Client: The target is an AraC/XylS-type helix-turn-helix protein from Gammaproteobacteria: MQPRPIAETSSPFPSPTQGLDWGNDHHHARIANVLRHMQAHFAEPLDINALADIASMSQSSLHQHFNAVTNASPLQYIKAIRLHRAQHLLSDSQLSVSEAAWEAGYQSLSQFSREYKRLFGDVPSRAVGSVVG

The starting design is an 88-residue minibinder: MKFYENMSSFERANFLLAAIKEIKRRFERSGESSSNSAMAVEIAKQLSKLADNLERLIEEGNSDSEKFENILELLTVLFENKIWMLQP

A model of the two together, with the target as the first chain:
Amino acid sequence: MQPRPIAETSSPFPSPTQGLDWGNDHHHARIANVLRHMQAHFAEPLDINALADIASMSQSSLHQHFNAVTNASPLQYIKAIRLHRAQHLLSDSQLSVSEAAWEAGYQSLSQFSREYKRLFGDVPSRAVGSVVG
Amino acid sequence: MKFYENMSSFERANFLLAAIKEIKRRFERSGESSSNSAMAVEIAKQLSKLADNLERLIEEGNSDSEKFENILELLTVLFENKIWMLQP
Repeated sequence: MQPRPIAETSSPFPSPTQGLDWGNDHHHARIANVLRHMQAHFAEPLDINALADIASMSQSSLHQHFNAVTNASPLQYIKAIRLHRAQHLLSDSQLSVSEAAWEAGYQSLSQFSREYKRLFGDVPSRAVGSVVG
Repeated sequence: MKFYENMSSFERANFLLAAIKEIKRRFERSGESSSNSAMAVEIAKQLSKLADNLERLIEEGNSDSEKFENILELLTVLFENKIWMLQP
């Protein structure tokens, strides 16, 4: 038996194949690029055409494969990123409710409060403690 | 957090697999969490599904490094977005 290179050997045994992909292998990398772009630009207005271009997909194909990966639309997903970011900002007690909403890309405090409560079950001011109205 | 920034792909995969096992355990025990968003639950399920696929590729010694990397990158992005943490 000859010695072999020690690089990258993680398992001596093949595993049974079961649902390795949620669809086409080619789409995993494209959707990851879309998600990465959305994470870097979550505070900017959502531009479906730009996301489709990043994915090299039609808008219809983008929605289909994005949903297959995330179980959400791009709009639903970016709202979750924004609200999660805002919750972090509020927990630091460094920003007011309005400042956290603005930093997360919201231009309407009432919309922010409504969506925040829908997602987290409580109003944003509770995350800051009791010091911010 | 970028503490895994200097990890190899294999090391990062094992870190994420361990983290996702804990996420799954937390969701399984947290039936009391009435404010979990539907999206947080679905993202956690997708994290689990990707982790299972990645673990299977590791066990197979899969020489298709592009497939492994693509799944790993998608898993990384979904984990880093922290949407799965949206619960009380």

How does it sit?

Consultant: Binder helix 4 lays Leu74, Val77 and Leu78 across target Ala32, Leu35 and their neighbours, while binder Lys67 and Glu73 form salt bridges with target Asp25 and Arg36. Helix 3 runs alongside, against target Trp22 and the stretch from Val69 to Tyr77. All structures and outcomes here are model predictions, untested by experiment.

Client: What does Ser30Met do to the binder?

Consultant: It is predicted to diminish binding. Ser30 lies in a loop with no steady target contact, yet the mutant cannot be placed reliably. The contacts don't explain why.

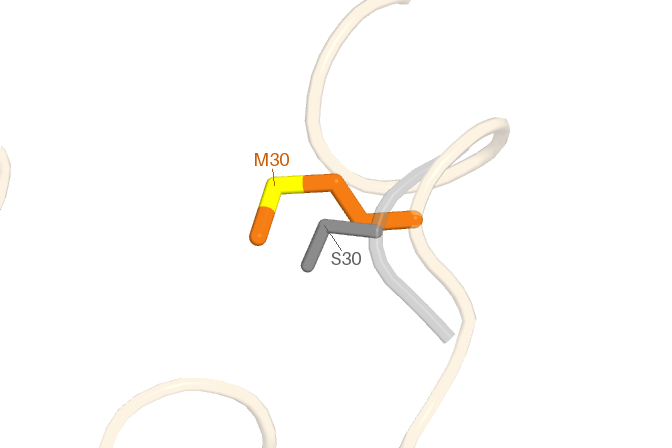
Ser30Met, with no target residue close enough to draw; close-ups show old side chains in gray, new ones in orange and target residues in blue. Dashes in these pictures mark polar contacts in a single prediction; only those that persist from model to model count as bonds in the text.

Client: And Lys67Glu, Asn81His and Gln87Gly together?

Consultant: Predicted affinity is higher, making this mutant the incumbent, the design to beat. On helix 4, His81 keeps asparagine's hydrogen bond to target Tyr77 and adds packing and hydrogen bonds with target Gln39 and Leu35, the latter through its backbone. Glu67 gives up the salt bridge to target Asp25, loop position 87 stays out of contact, and the binder shifts. A larger ring that still hydrogen-bonds plausibly helps, though no mutation is isolated.

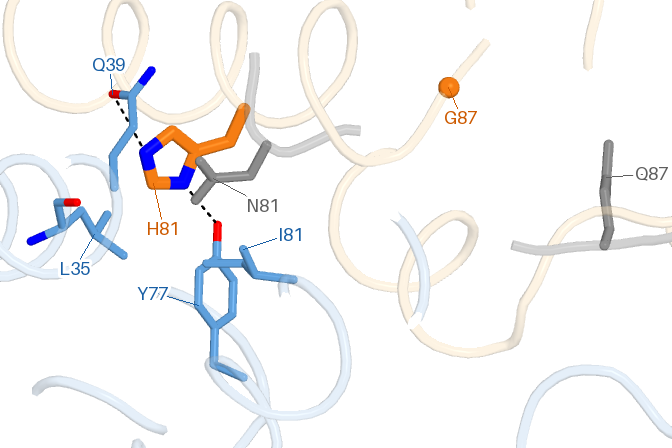
Asn81His and Gln87Gly, with target Leu35, Gln39, Tyr77 and Ile81.

Client: How about Glu42Gln with Ile43Arg?

Consultant: The modelled interaction gets much weaker. On helix 3, Gln42 loses glutamate's hydrogen bond to target Asn71. Arg43, replacing a marginal contact, bonds to the backbone of target Thr70 and Asn71, but the binder moves and its His81 loses the bond to target Leu35. New hydrogen bonds may not repay disturbing established ones.

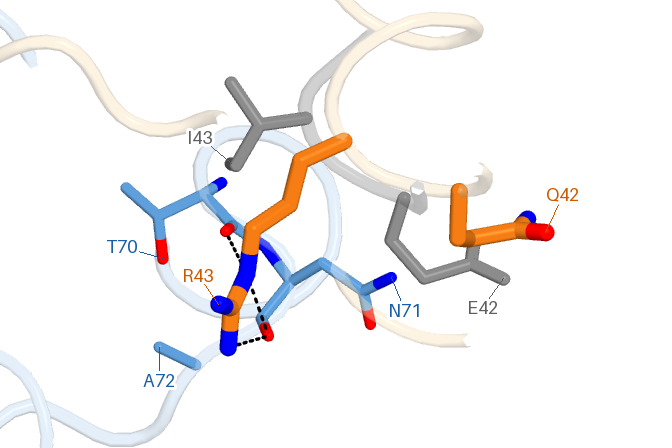
Ile43Arg and Glu42Gln near target Thr70, Asn71 and Ala72, with the old binder laid onto the new pose.

Client: What happens with Gln46Leu, Trp84Ser and Met85Lys?

Consultant: They are predicted to destabilize the complex greatly, leaving no dependable pose. In the incumbent, Gln46 on helix 3 rests against target Val69 and Thr70. Trp84 and Met85 on helix 4 meet target Gln39, with Met85 also touching target Ile81. Trading those two for a small polar residue and a charged one probably sacrifices hydrophobic packing.

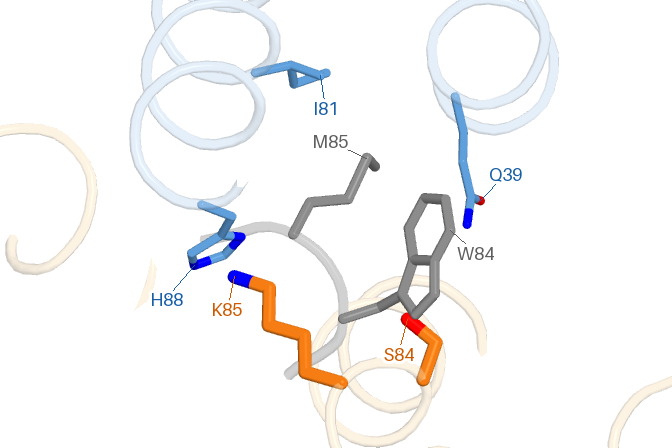
Met85Lys and Trp84Ser laid onto the earlier pose, with target Gln39, Ile81 and His88.

Client: And Gln46Tyr alone?

Consultant: Predicted affinity is far lower, and no convincing arrangement emerges. The space beside target Val69 and Thr70 may suit a slim, flexible glutamine better than a rigid ring.

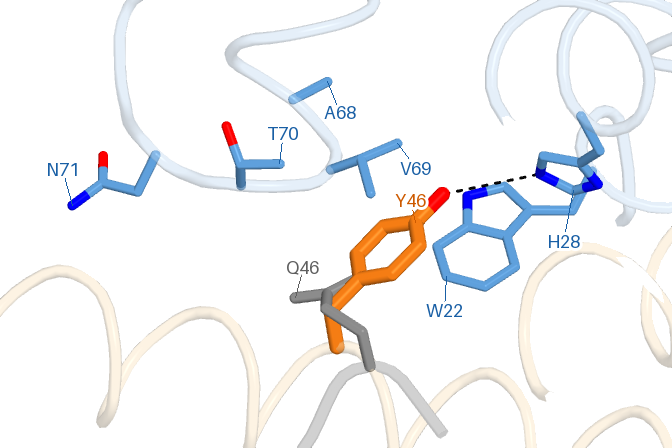
Gln46Tyr, with target Trp22, Val69, Thr70 and Asn71.

Client: What about Glu42Arg with Asn70Leu?

Consultant: This pair is predicted to diminish binding. Arg42 still touches target Asn71, but without a hydrogen bond. On helix 4, Leu70 keeps asparagine's packing against target Asp25 and Ala29, yet its side chain cannot replace the bond to the Asp25 backbone. The pose shifts, and either lost bond could matter.

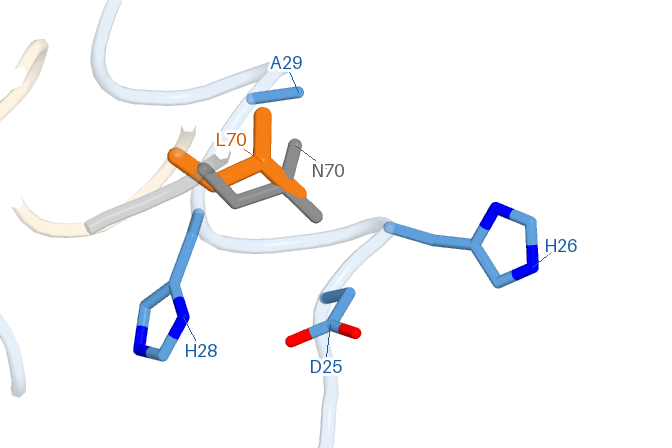
Asn70Leu, with target Asp25, His26, His28 and Ala29.

Client: How do Leu78Phe, His81Asn and Leu86Arg fare?

Consultant: The modelled interaction weakens sharply, with no trustworthy pose. All three lie on helix 4, where Leu78 and His81 meet target Leu35 and Leu86 meets target His84. Crowding by phenylalanine, asparagine's shorter reach and the added charge are all possible causes.

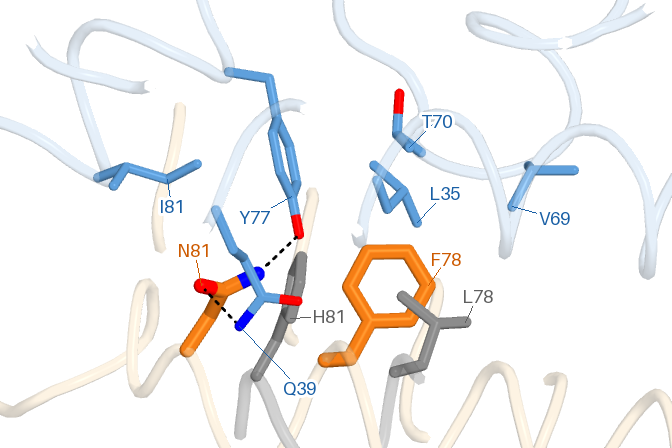
His81Asn and Leu78Phe, with target Leu35, Gln39 and Tyr77.

Client: And Asn70Leu with His81Tyr?

Consultant: They are predicted to diminish binding greatly, and the binder finds no settled position. Leucine removes the amide that bonds to target Asp25. Tyrosine is longer than histidine and lacks its ring nitrogens, so it may fit poorly among target Leu35, Gln39 and Tyr77.

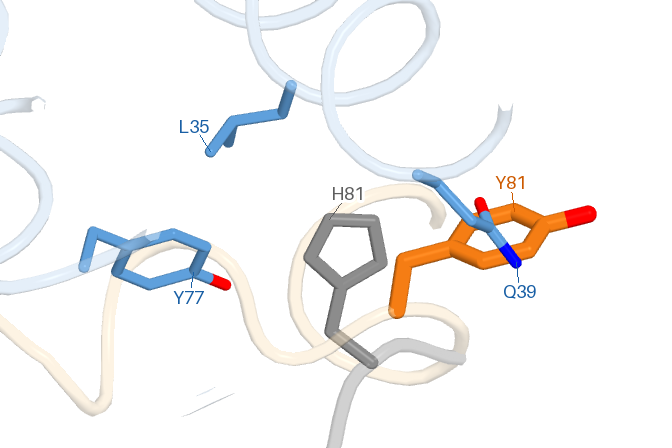
His81Tyr laid onto the earlier pose, with target Leu35, Gln39 and Tyr77.

Client: What does Asn53Ser with His81Asn give?

Consultant: Lower predicted affinity. Position 53 on helix 3 makes no lasting contact either way. The binder shifts, and Asn81 keeps the bond to target Tyr77 but loses those to target Leu35 and Gln39. That supports the value of histidine's reach, although Asn53Ser could contribute.

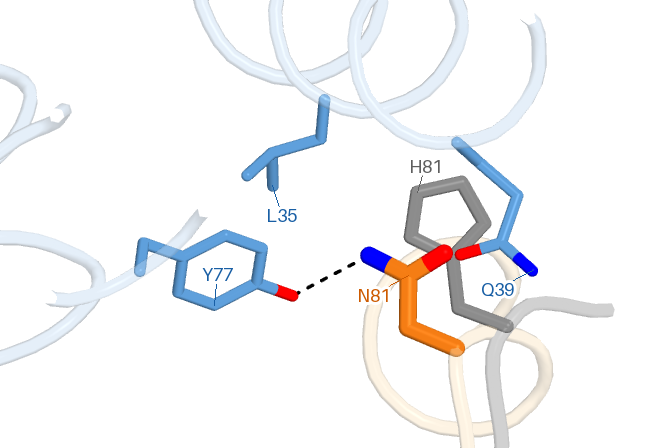
His81Asn, with target Leu35, Gln39 and Tyr77.

Client: How about Ser35Lys with Met85Phe?

Consultant: The pair is predicted to stabilize the complex and joins the incumbent. Position 35 on helix 2 stays clear of the target. Where Met85 touched target Gln39 and Ile81, Phe85 nestles among target Tyr77, Ala80, Ile81 and His84, a patch that seems suited to a broad hydrophobic ring. Binder Glu80 gains a hydrogen bond to target Gln39, and binder Trp84's backbone gains one to target His84, which binder Leu86 leaves. Phenylalanine is the likelier cause, but is not tried alone.

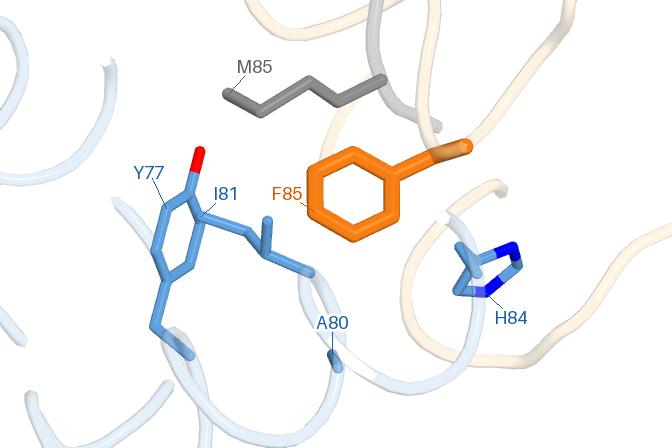
Met85Phe with target Tyr77, Ala80, Ile81 and His84, the old binder laid onto the new pose.

Client: And Ser37His with Leu74Thr?

Consultant: Predicted affinity falls steeply, without a credible pose. In the incumbent, loop residue Ser37 hydrogen-bonds to target His84, and Leu74 on helix 4 packs against target His28, Ala32 and Val69. Histidine may disrupt that bond, while the smaller, polar threonine probably underfills leucine's site.

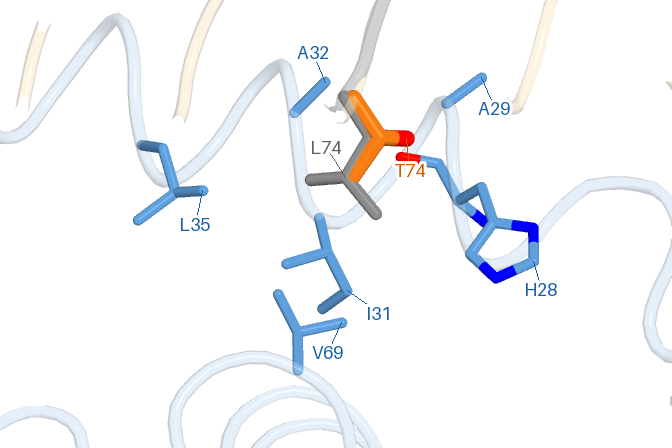
Leu74Thr laid onto the earlier pose, with target His28, Ala32, Leu35 and Val69.

Client: What about Asn70Asp by itself?

Consultant: The modelled interaction gets weaker. Asp70 bonds to target His26, but loses the bond to the target's Asp25 backbone and the packing on its Ala29. Binder Trp84 also loses its bond to target His84. Asparagine can donate a hydrogen bond where aspartate normally cannot, which may be the key difference.

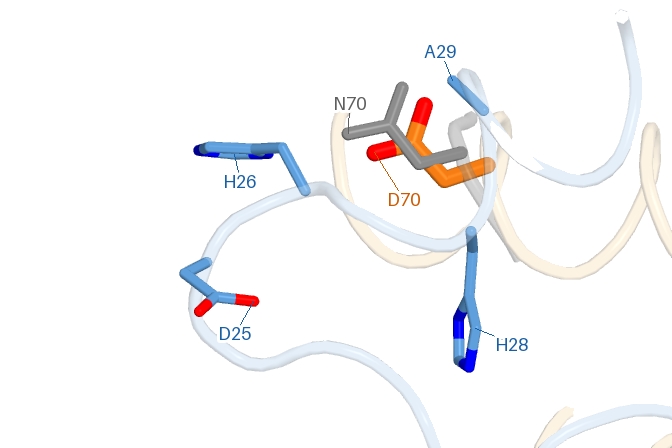
Asn70Asp, with target Asp25, His26, His28 and Ala29.

Client: How do Leu74Ile and Glu80Pro do?

Consultant: They are predicted to destabilize the complex severely, and its arrangement becomes uncertain. Isoleucine branches nearer the backbone and may fit target His28, Ala32 and Val69 less well. Proline removes the side chain that bonds to target Gln39 and could distort helix 4.

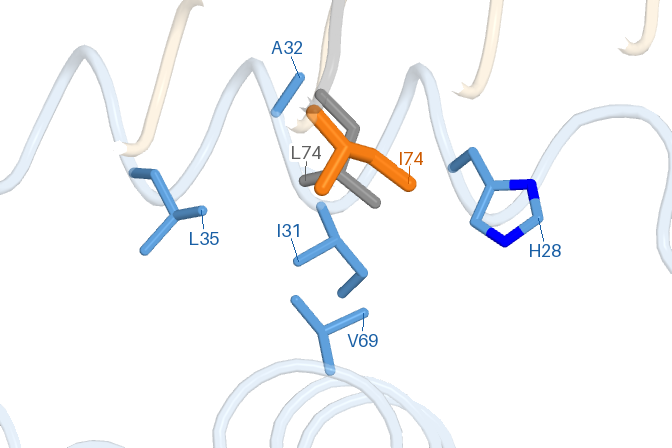
Leu74Ile laid onto the earlier pose, with target His28, Ala32, Leu35 and Val69.

Client: And Glu42Tyr, Ile43Tyr and Gln46Leu?

Consultant: Predicted affinity is much lower. Tyr42 leaves target Asn71 for target Phe13, Tyr43 only grazes the target Tyr77 that isoleucine packed against, and Leu46 touches target Val69 and Thr70. The binder moves, breaking its Glu80 bond to target Gln39. This remodelled helix 3 seems to cost more than its new packing returns.

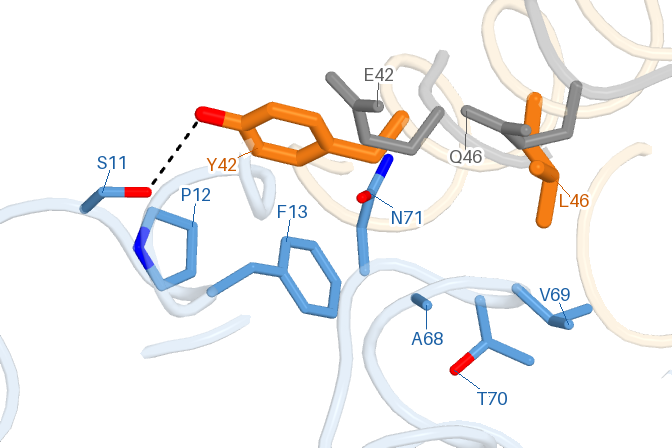
Glu42Tyr and Gln46Leu, with target Phe13, Val69, Thr70 and Asn71.

Client: What happens with Glu73Gln, Val77Met and Phe85Ser?

Consultant: These are predicted to diminish binding markedly, and the mutant lacks a reliable pose. Along helix 4, Gln73 drops the charge that pairs with target Arg36, Met77 may crowd valine's seat on target Ala32, Leu35 and Arg36, and Ser85 removes the ring beside target Ile81. Their effects cannot be separated.

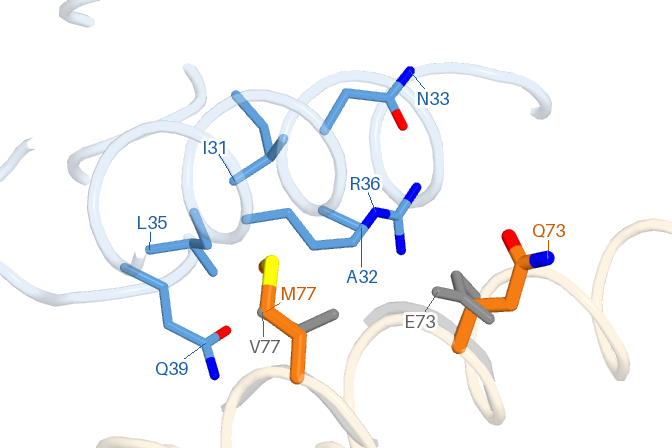
Val77Met and Glu73Gln laid onto the earlier pose, with target Ala32, Leu35 and Arg36.

Client: How about Ser37Gln, Gln46Asn and Leu78Phe?

Consultant: The modelled interaction becomes far weaker, with no clear placement. Gln37 may be too long for serine's bond to target His84, and Asn46 too short to reach target Val69. Leu78 only brushes target Leu35 and Tyr77, but that need not mean phenylalanine has room.

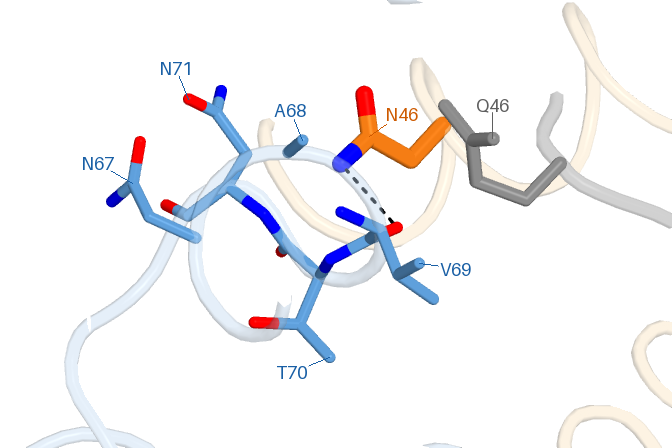
Gln46Asn, with target Ala68, Val69, Thr70 and Asn71.

Client: And Gln46His?

Consultant: It is predicted to destabilize the complex substantially. His46 keeps contact with target Val69 and adds target Asn71, but the binder shifts. Its Ser37 loses the bond to target His84, and its Trp84 leaves target Gln39 and Phe42. A change here seemingly unsettles distant contacts.

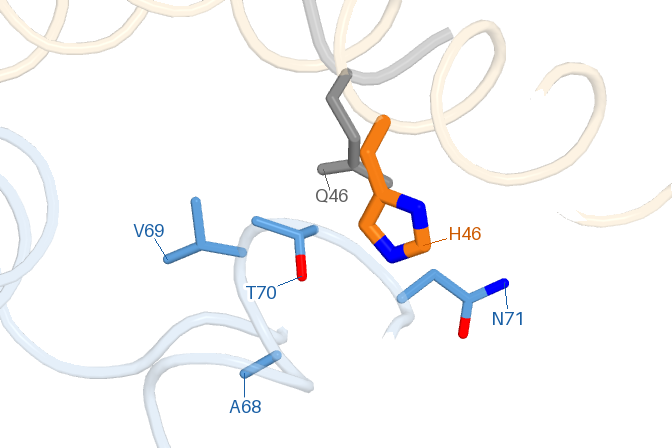
Gln46His, with target Ala68, Val69, Thr70 and Asn71.

Client: What does Ser37Thr do?

Consultant: It is predicted to boost binding, and this mutant becomes the incumbent. Threonine retains the hydrogen bond to target His84 and adds packing against that residue and target Leu119 and Phe120. Its extra methyl group probably fills hydrophobic space while the hydroxyl keeps its job.

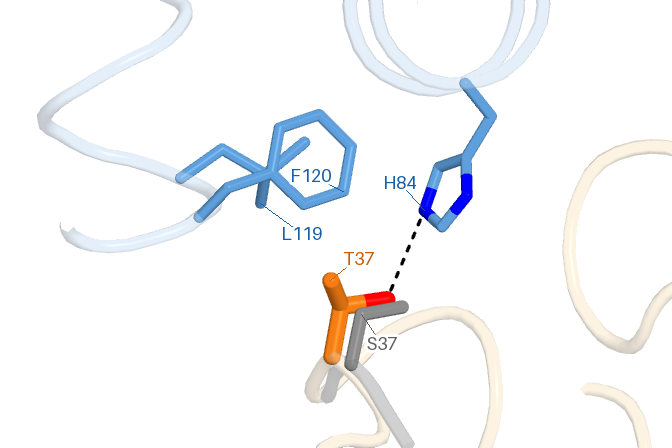
Ser37Thr, with target His84, Leu119 and Phe120.

Client: And Gln46Tyr, Asn70Asp and Trp84Ala?

Consultant: Predicted affinity is far lower. Tyr46 still touches target Val69, and Asp70 trades target Asp25 for hydrogen bonds to target His28 and Ala29. Ala84 loses tryptophan's packing on target Gln39, Phe42 and Ile81 and its backbone bonds to target His84 and His88. As the binder shifts, its Glu80 parts from target Arg36 and Gln39. The missing ring probably matters, but the other two mutations each fare poorly alone.

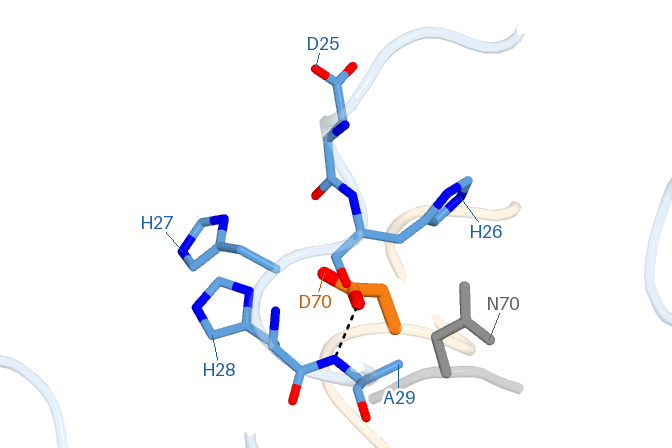
Asn70Asp, with target Asp25, His26, His28 and Ala29.

Client: Which design comes out best?

Consultant: The one carrying Ser35Lys, Ser37Thr, Lys67Glu, Asn81His, Met85Phe and Gln87Gly: MKFYENMSSFERANFLLAAIKEIKRRFERSGESSKNTAMAVEIAKQLSKLADNLERLIEEGNSDSEEFENILELLTVLFEHKIWFLGP

Its predicted affinity is far higher than the starting design's, and its interface is modelled confidently.

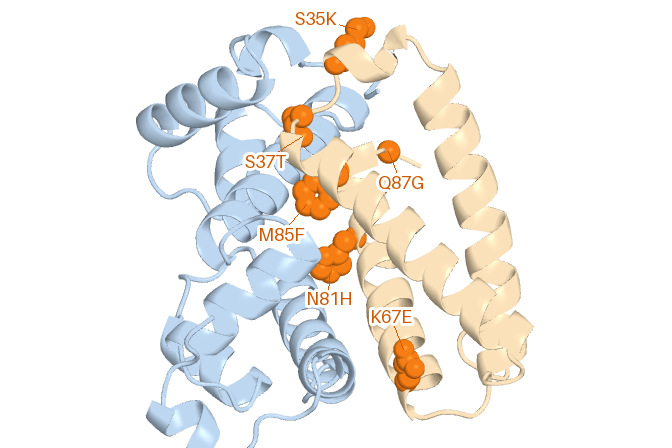
The final complex, with the target pale blue, the binder pale orange and side chains that differ from the start as orange spheres.

Client: So what does this target want from a binder?

Consultant: The predictions favor a helix 4 with aliphatic Leu74, Val77 and Leu78 over target Ala32 and Leu35, and acidic Glu73 and Glu80 facing target Arg36. Binder His81 supplies a hydrogen-bonding ring between target Leu35 and Tyr77, while aromatic Trp84 and Phe85 cover the patch around target Ile81. Much of that evidence comes from combined mutations.

Single mutations favor threonine at binder position 37, beside target His84, Leu119 and Phe120, asparagine at 70, against the target's Asp25 backbone, and glutamine at 46, on target Val69. Binder Glu67 sits near the like charge of target Asp25, so being carried forward does not show that it helps.

The predictions argue against rings at binder position 46 and aspartate at 70. More tentatively, they disfavor replacing binder Glu42 or Leu74, enlarging 77 or 78, shrinking the rings at 81, 84 or 85, and putting proline in helix 4.